# Mutating a minibinder against a Flavobacteriales DUF4168 domain-containing protein

Target sequence: MLKSEKVKRVFLFVALLGTFGLFAQETSISDAELTNFATAYQKLQIQNQVTQQNMMKVIEDEGIGVERFSEIQQASMDPNKEIDATDKEKELHKKALAKLEKMQPELEKEINEQITSTGMTMEQFESLAKAIQQDPSLQKRLQAIIVKSQG

Starting binder: DEEEKKKIFQELILYLLQLFKRFNDALEKYIDIVESIIRDDDDDDDDDDDDDDDDLQSAFNYLFLETFFQIVVIVVLLRLIDKDD

Backbone model:
Amino acid sequence: MLKSEKVKRVFLFVALLGTFGLFAQETSISDAELTNFATAYQKLQIQNQVTQQNMMKVIEDEGIGVERFSEIQQASMDPNKEIDATDKEKELHKKALAKLEKMQPELEKEINEQITSTGMTMEQFESLAKAIQQDPSLQKRLQAIIVKSQG
Amino acid sequence: DEEEKKKIFQELILYLLQLFKRFNDALEKYIDIVESIIRDDDDDDDDDDDDDDDDLQSAFNYLFLETFFQIVVIVVLLRLIDKDD
């Protein structure tokens, strides 16, 4: 049974957004399109790490730990969960959350610029991302482009 | 509608914080496999070097899929926020 674990890899968990299931189509995607996507992807990957570090710093600077912030945030968004936190923890969470929300306009601007600077529209990036997610051969082509550009 | 945008961005915040750990776990796994290949000069006596290549490629694919999925979700959520305008 141990070797059948490799067969379970074939059961790809596909997080289908409600609009994806209608557009499973075989389209020819050029190497130029994939190269533009790879450039945007690499820029976004770096930005994503910077954004996460900045968010963690904001949370820590307010005096609440990232893990504790995440627990309180998750509970606050689930009406079936009770928030098991002290009044002090709730105050710190609220202050950190407000500061994180102020980061939204700059994050939107940066992501938009990093994608459009490659010559793609946001719609083109989203469409390519959906196609690549569903096609392992595109994933291999993209990986090859990324490895070559780094190396 | 501004309240709806705040809720969507709060979902994005939580998602980003959770994915940071998943990315680090995937990267650590990839690094462990690379170090195992470089450090272990004795070679796997019973296991072939091809098995190490398969493990390395699997770890790379996992790291790639995690980061790719992160990027796609972030972009989609931000587009939802912007579209409500």

All structures and binding outcomes here are computed, not measured.

## F9→Y + F68→L + R79→P

Q: What happens when binder F9 in helix 1 changes along with F68 and R79 in helix 2?

A: Computed binding goes down, and the model cannot place the binder reliably. Originally, F9 rests against target E101, Q104 and L107; F68 sits among F37, Y41, A129, I132 and Q133; and R79 forms a salt bridge with E126. Leucine offers less surface and proline disrupts helices, but no mutation can be blamed individually.

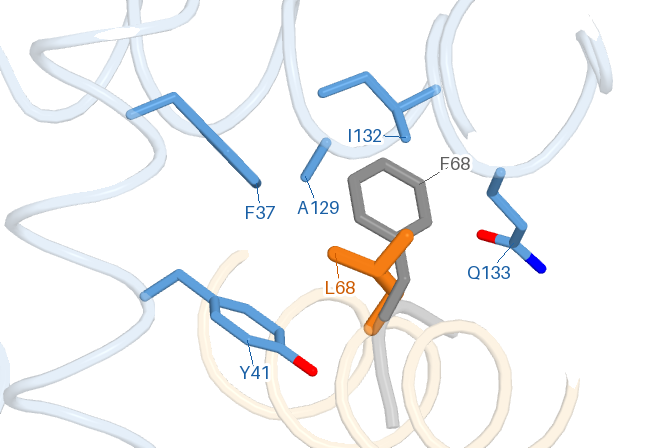
F68→L beside target F37, Y41, A129, I132 and Q133, with the old side chain gray, the new orange and target residues blue. In every panel, a dashed line is a polar contact in that particular model; the description keeps to bonds found in a majority of the models.

## V76→M

Q: Does a longer side chain help here in helix 2?

A: It is predicted to be tolerated, without gain, and is dropped. Valine only grazes target E126, while methionine reaches V10, F13 and V14. Extra hydrophobic contact evidently need not help.

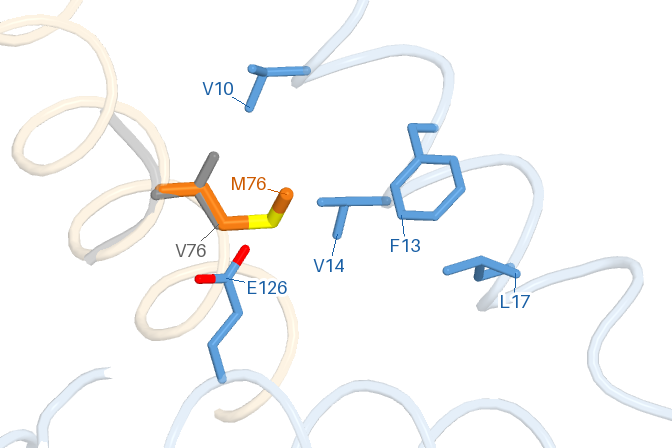
V76→M with target V10, F13, V14 and E126.

## Q10→E + F20→L + R79→P

Q: How does proline 79 fare alongside two helix 1 mutations?

A: The mutant is predicted to bind worse, with no dependable docking. Binder Q10 normally hydrogen-bonds to target Q73 and E101, and F20 touches Q52 and M56. Glutamate could repel E101, though proline is again a suspect.

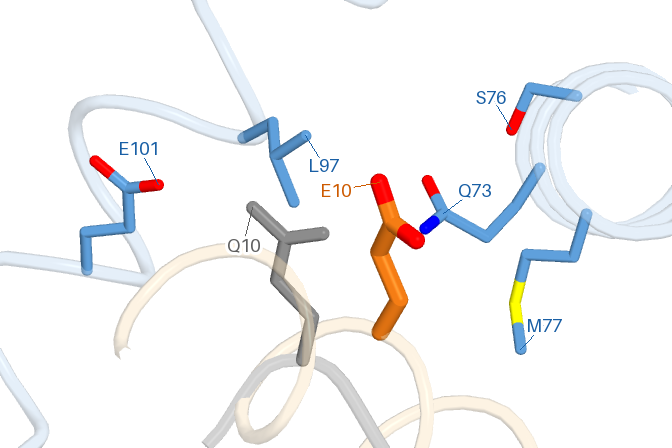
Q10→E near target Q73, M77, L97 and E101.

## F68→S + R79→D

Q: Can helix 2 take small polar residues at these positions?

A: The pair is predicted to be damaging, leaving the binder's placement uncertain. Serine probably underfills the largely hydrophobic pocket around target F37 and Y41, and aspartate would replace attraction to E126 with repulsion. The starting binder remains the best design so far.

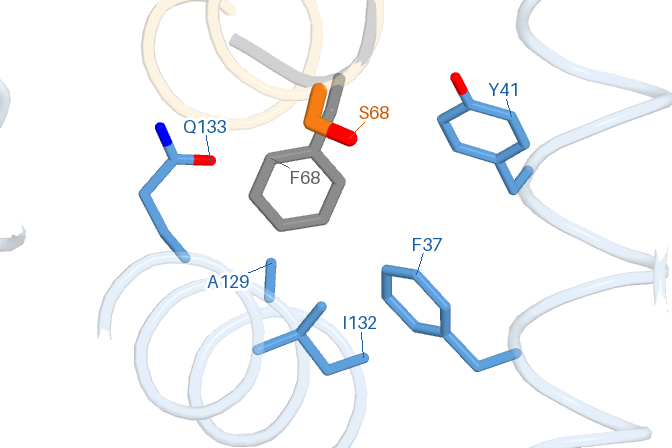
F68→S among target F37, Y41, A129, I132 and Q133.

## L16→Q

Q: What does an amide in place of this helix 1 leucine do?

A: It is predicted to stabilize the complex and is kept. Leucine touches target M55; glutamine retains that contact and adds hydrogen bonds to N48 and Q52. Satisfying these amides apparently outweighs binder I13 and L17 losing touch with M55.

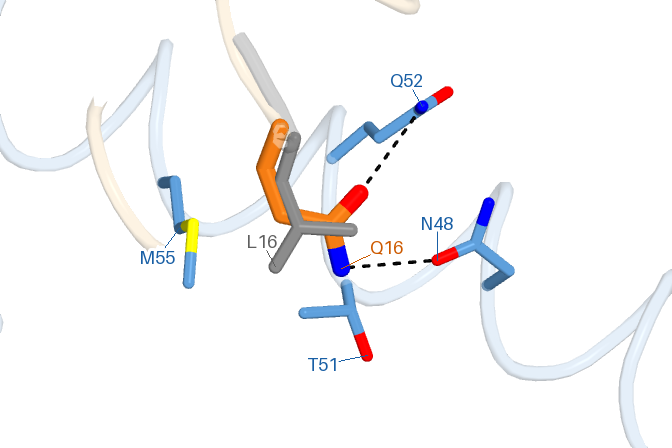
L16→Q with target N48, T51, Q52 and M55.

## F20→A + L78→I

Q: What follows from shrinking a helix 1 residue and reshaping one in helix 2?

A: Computed binding goes up, and both mutations carry forward. Alanine still meets target Q52 and M56, suggesting the ring is dispensable. Isoleucine keeps leucine's contacts with L107 and I111 and adds E108, while binder L17 gains target V66. Either mutation could be responsible.

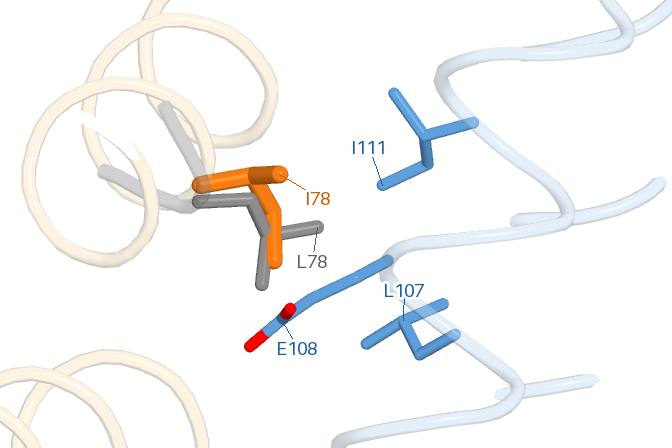
L78→I against target L107, E108 and I111.

## L65→V + I78→T

Q: How do smaller side chains fare at these helix 2 positions?

A: By the model, this mutant is less likely to bind, so it is discarded. Threonine keeps target E108 and I111 but loses L107, perhaps being too small and polar. Valine also gives up leucine's faint contact with Q139, so the cause is not isolated.

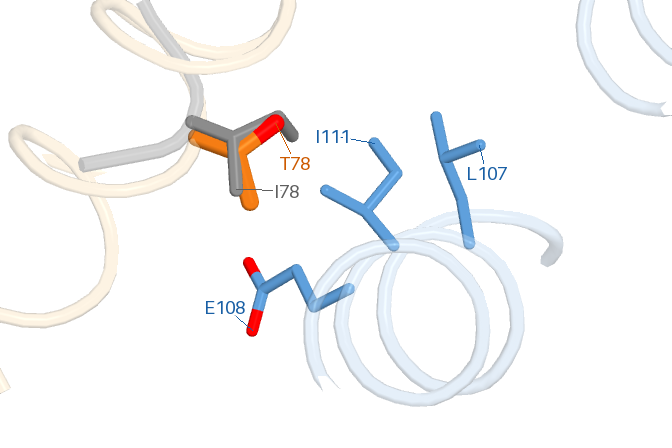
I78→T against target L107, E108 and I111.

## F23→G

Q: What if this helix 1 side chain is removed?

A: Computed binding holds steady, and the mutation is not adopted. Phenylalanine leans on target Q49 and glycine has no lasting partner, so that contact seems to contribute little.

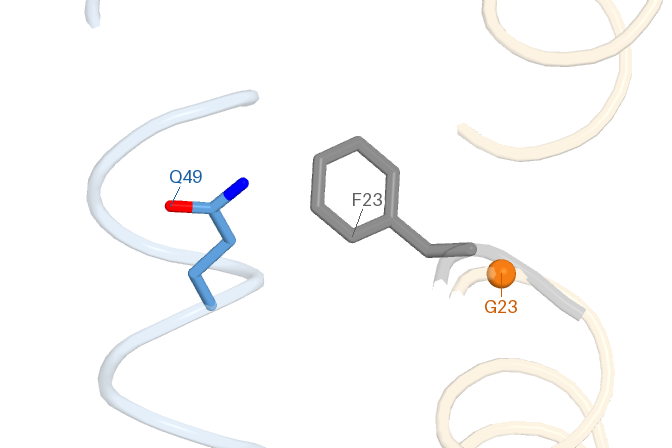
F23→G near target Q49.

## F69→Y

Q: Does adding a hydroxyl to this helix 2 ring matter?

A: The change is predicted to be tolerated, no more, and F69 stays. Phenylalanine brushes target Q133, whereas tyrosine touches V14. Reaching the target's N-terminal segment again brings no benefit.

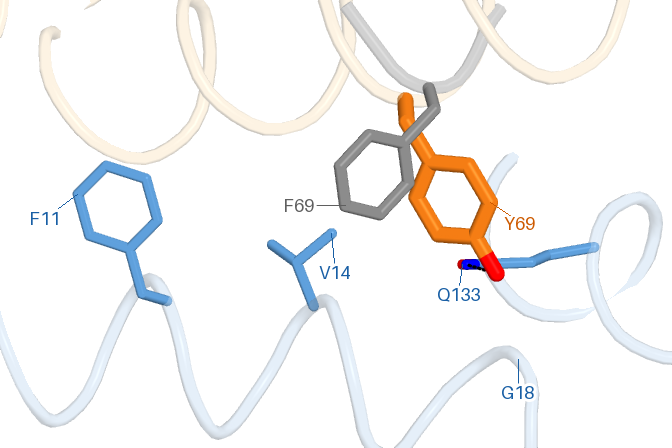
F69→Y with target F11, V14, G18 and Q133.

## L14→Y + F68→K

Q: What about a ring in helix 1 and a charge in helix 2?

A: They are predicted to destabilize the complex and are rejected. Tyrosine keeps leucine's contacts with target S70, Q73 and Q74, adding M77 and a hydrogen bond to Q74. Lysine, however, retains only Y41, losing F37, A129, I132, Q133 and L142. The vacated pocket is the likelier cause.

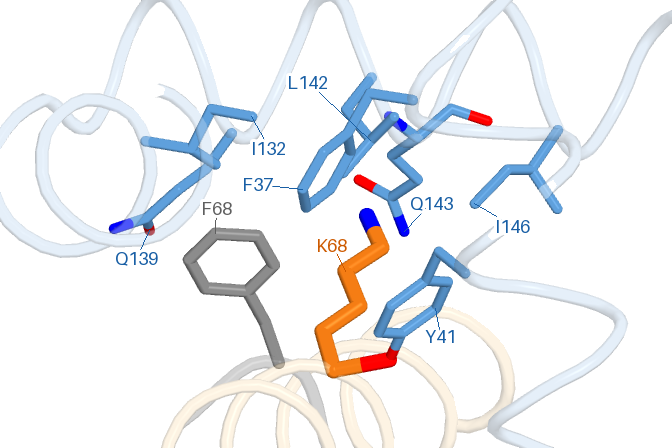
F68→K with target F37, Y41, I132 and L142.

## I13→Q + L17→Y

Q: Can these helix 1 neighbors become more polar?

A: The mutant is predicted to bind far worse, has no trustworthy placement, and is dropped. In the best design so far, I13 meets target L100, and L17 nestles against I59, V66 and F69. This greasy surface probably cannot accommodate the amide, the bulky tyrosine, or both.

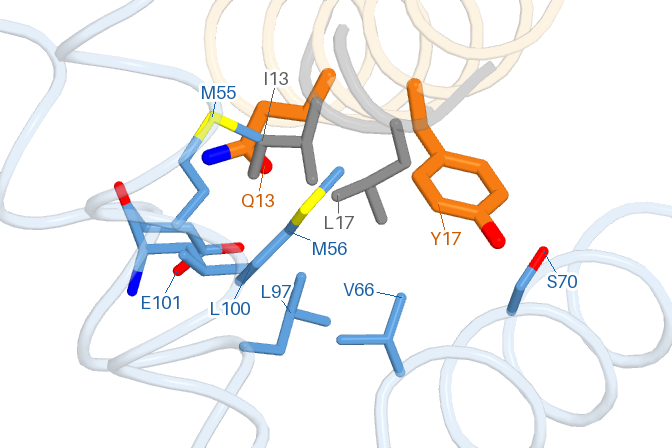
I13→Q and L17→Y near target M55, M56, V66 and L100.

## F64→M + V75→A

Q: What happens when helix 2 gives up hydrophobic bulk?

A: Computed binding falls, so neither mutation stays. Methionine loses the ring's packing against target Y41, L142 and Q143, making only a backbone hydrogen bond to Y41. Alanine loses valine's hold on I115 and F125 and just skims M122. Either loss could explain the decline.

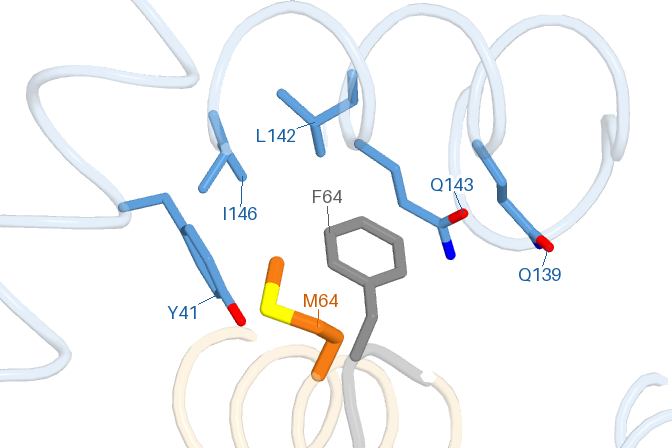
F64→M with target Y41, L142, Q143 and I146.

## L19→S + T67→V

Q: What if helix 1 gains a hydroxyl and helix 2 loses one?

A: The combination is predicted to be advantageous and becomes the best design so far. Position 19 only grazes target Q52, before and after. Valine trades threonine's hydrogen bond to Y41 for contact with Q45, and binder Q16 gains a backbone hydrogen bond with Q52. These shifts do not clearly explain the improvement.

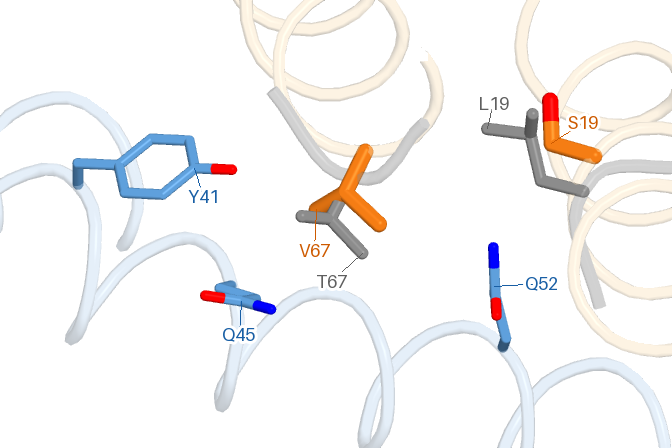
L19→S and T67→V near target Y41, Q45 and Q52.

## F9→W + Q70→S

Q: How does a larger ring in helix 1 fare with a shorter residue in helix 2?

A: Computed binding is about level, and the pair is set aside. Tryptophan keeps target E101, Q104 and L107, adds M55 and M103, and hydrogen-bonds to the L100 backbone. Serine loses glutamine's slight contact with N48 and Q52. The ring fits, without net reward.

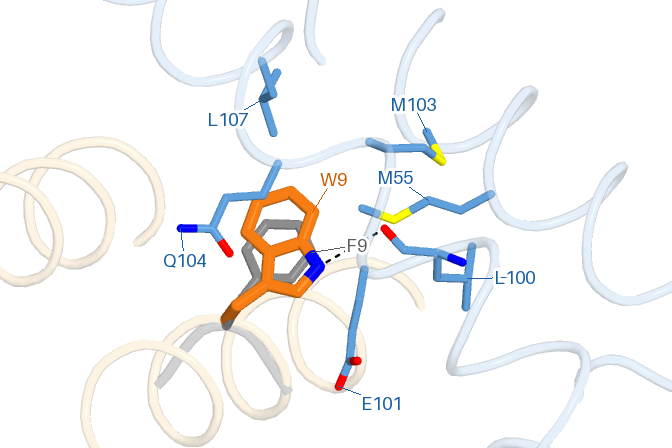
F9→W with target M55, L100, M103, Q104 and L107.

## F60→Y + I81→L

Q: Do conservative swaps near the ends of helix 2's contact face matter?

A: They are predicted to be neutral and are not kept. Either ring at 60 meets target Q143. Leucine lies more snugly than isoleucine against Q104 and E108, and binder R79 gains a salt bridge to E123, to no evident advantage.

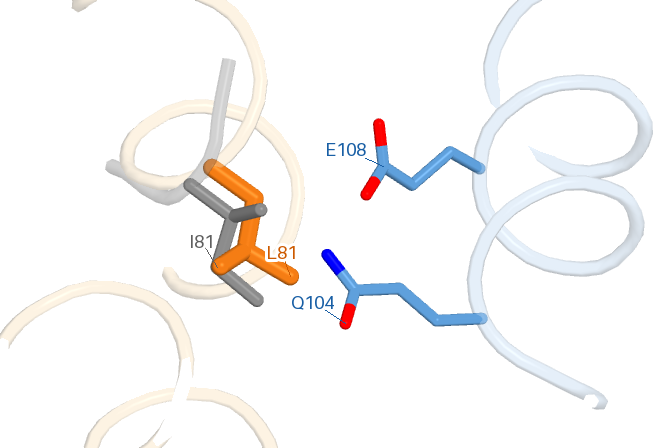
I81→L beside target Q104 and E108.

## Q16→L + F60→D + L65→A

Q: What if leucine returns to helix 1 while two helix 2 residues shrink?

A: This mutant is predicted to bind worse and is discarded. Leucine still touches target Q52 and M55 but cannot make glutamine's hydrogen bonds to N48 and Q52, consistent with the earlier single mutation. Aspartate loses Q143 and alanine loses a marginal contact with Q139, which may also contribute.

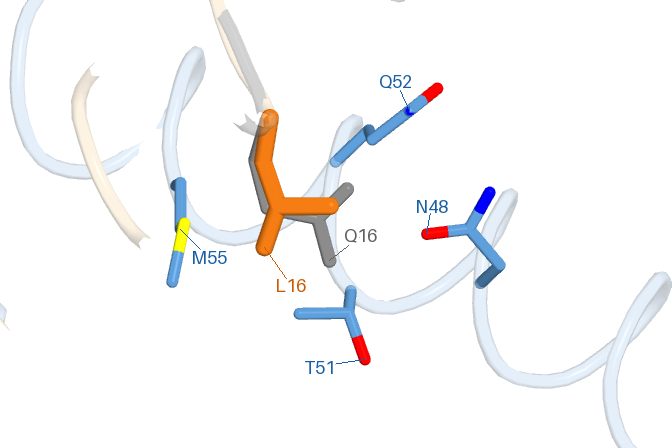
Q16→L with target N48, T51, Q52 and M55.

## K7→R + D53→I + D82→M

Q: What comes of swapping a basic residue in helix 1 and removing two acids from helix 2?

A: The binder is predicted to bind better, and all three mutations are kept. Aspartate 82 sits near the like-charged target E108; methionine instead rests against E108 and N112. Relieved repulsion is a plausible but unisolated cause, since position 7 still only brushes M77 and position 53 remains out of contact.

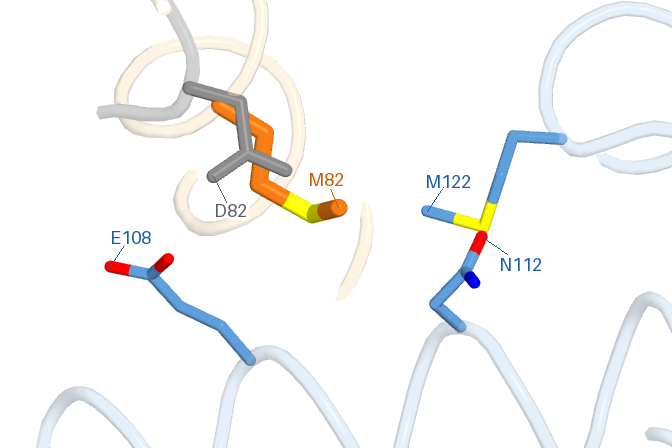
D82→M with target E108, N112 and M122.

## D41→L

Q: Does removing an acid from the binder's loop matter?

A: Computed binding is essentially unchanged, so D41 stays. Neither side chain makes lasting contact with the target.

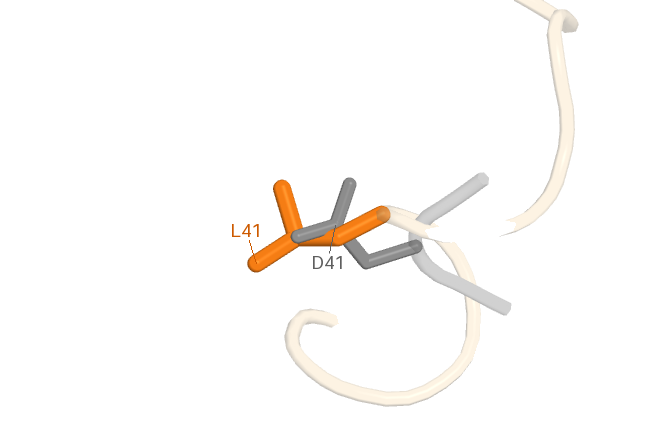
D41→L, with no target residue close enough to draw.

## Y15→H + V67→N

Q: What do histidine in helix 1 and an amide in helix 2 bring?

A: They are predicted to be tolerated, without improvement, and are left out. Position 15 stays clear of the target. Asparagine keeps valine's contact with target Q45 and restores a hydrogen bond to Y41, which therefore seems optional.

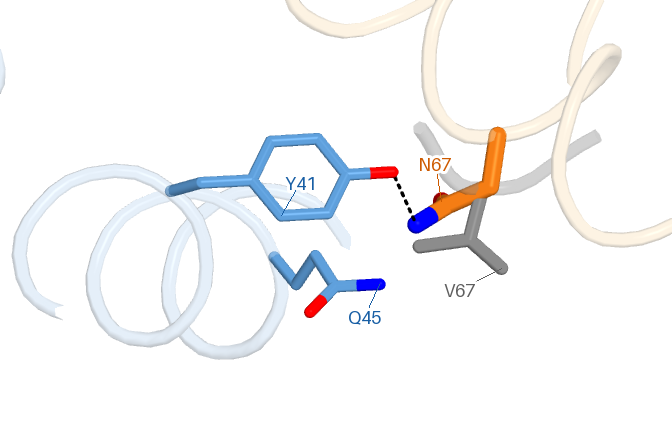
V67→N beside target Y41 and Q45.

## What this target wants

The best design overall carries K7→R + L16→Q + L19→S + F20→A + D53→I + T67→V + L78→I + D82→M. It is predicted to bind far better than the start, with a confidently modelled interface.

Final binder: DEEEKKRIFQELILYQLQSAKRFNDALEKYIDIVESIIRDDDDDDDDDDDDDIDDLQSAFNYLFLEVFFQIVVIVVLIRLIMKDD

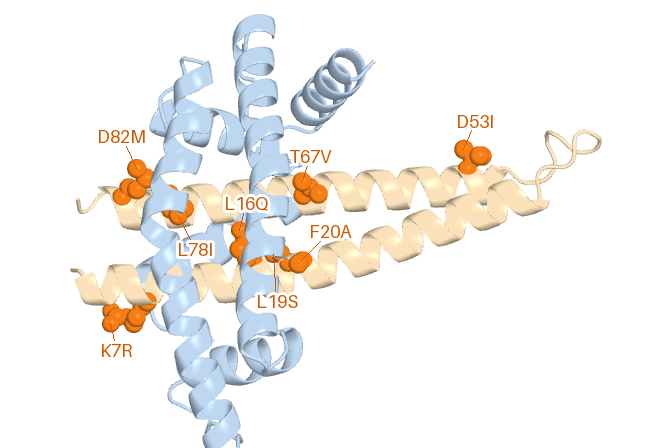
The final complex, target pale blue and binder pale orange, with mutated side chains as orange spheres.

The predictions favor two helices with hydrophobic anchors, though most evidence comes from combined mutations. In helix 1, they favor an aromatic at 9 against target L107, and aliphatic I13 and L17 against L100, I59 and F69. The clearest single gain is glutamine 16, hydrogen-bonding to target N48 and Q52.

In helix 2, they favor F68 in the target's F37/Y41/I132 pocket, F64 against L142, V75 against I115 and F125, and I78 against L107 and I111. Near the acidic target residues E126 and E108, they favor arginine at 79 and uncharged methionine at 82.

The predictions argue against shrinking the anchors or making them polar, putting proline in helix 2, and placing acids opposite target glutamates. Extra contacts with the target's N-terminal segment bring no computed gain.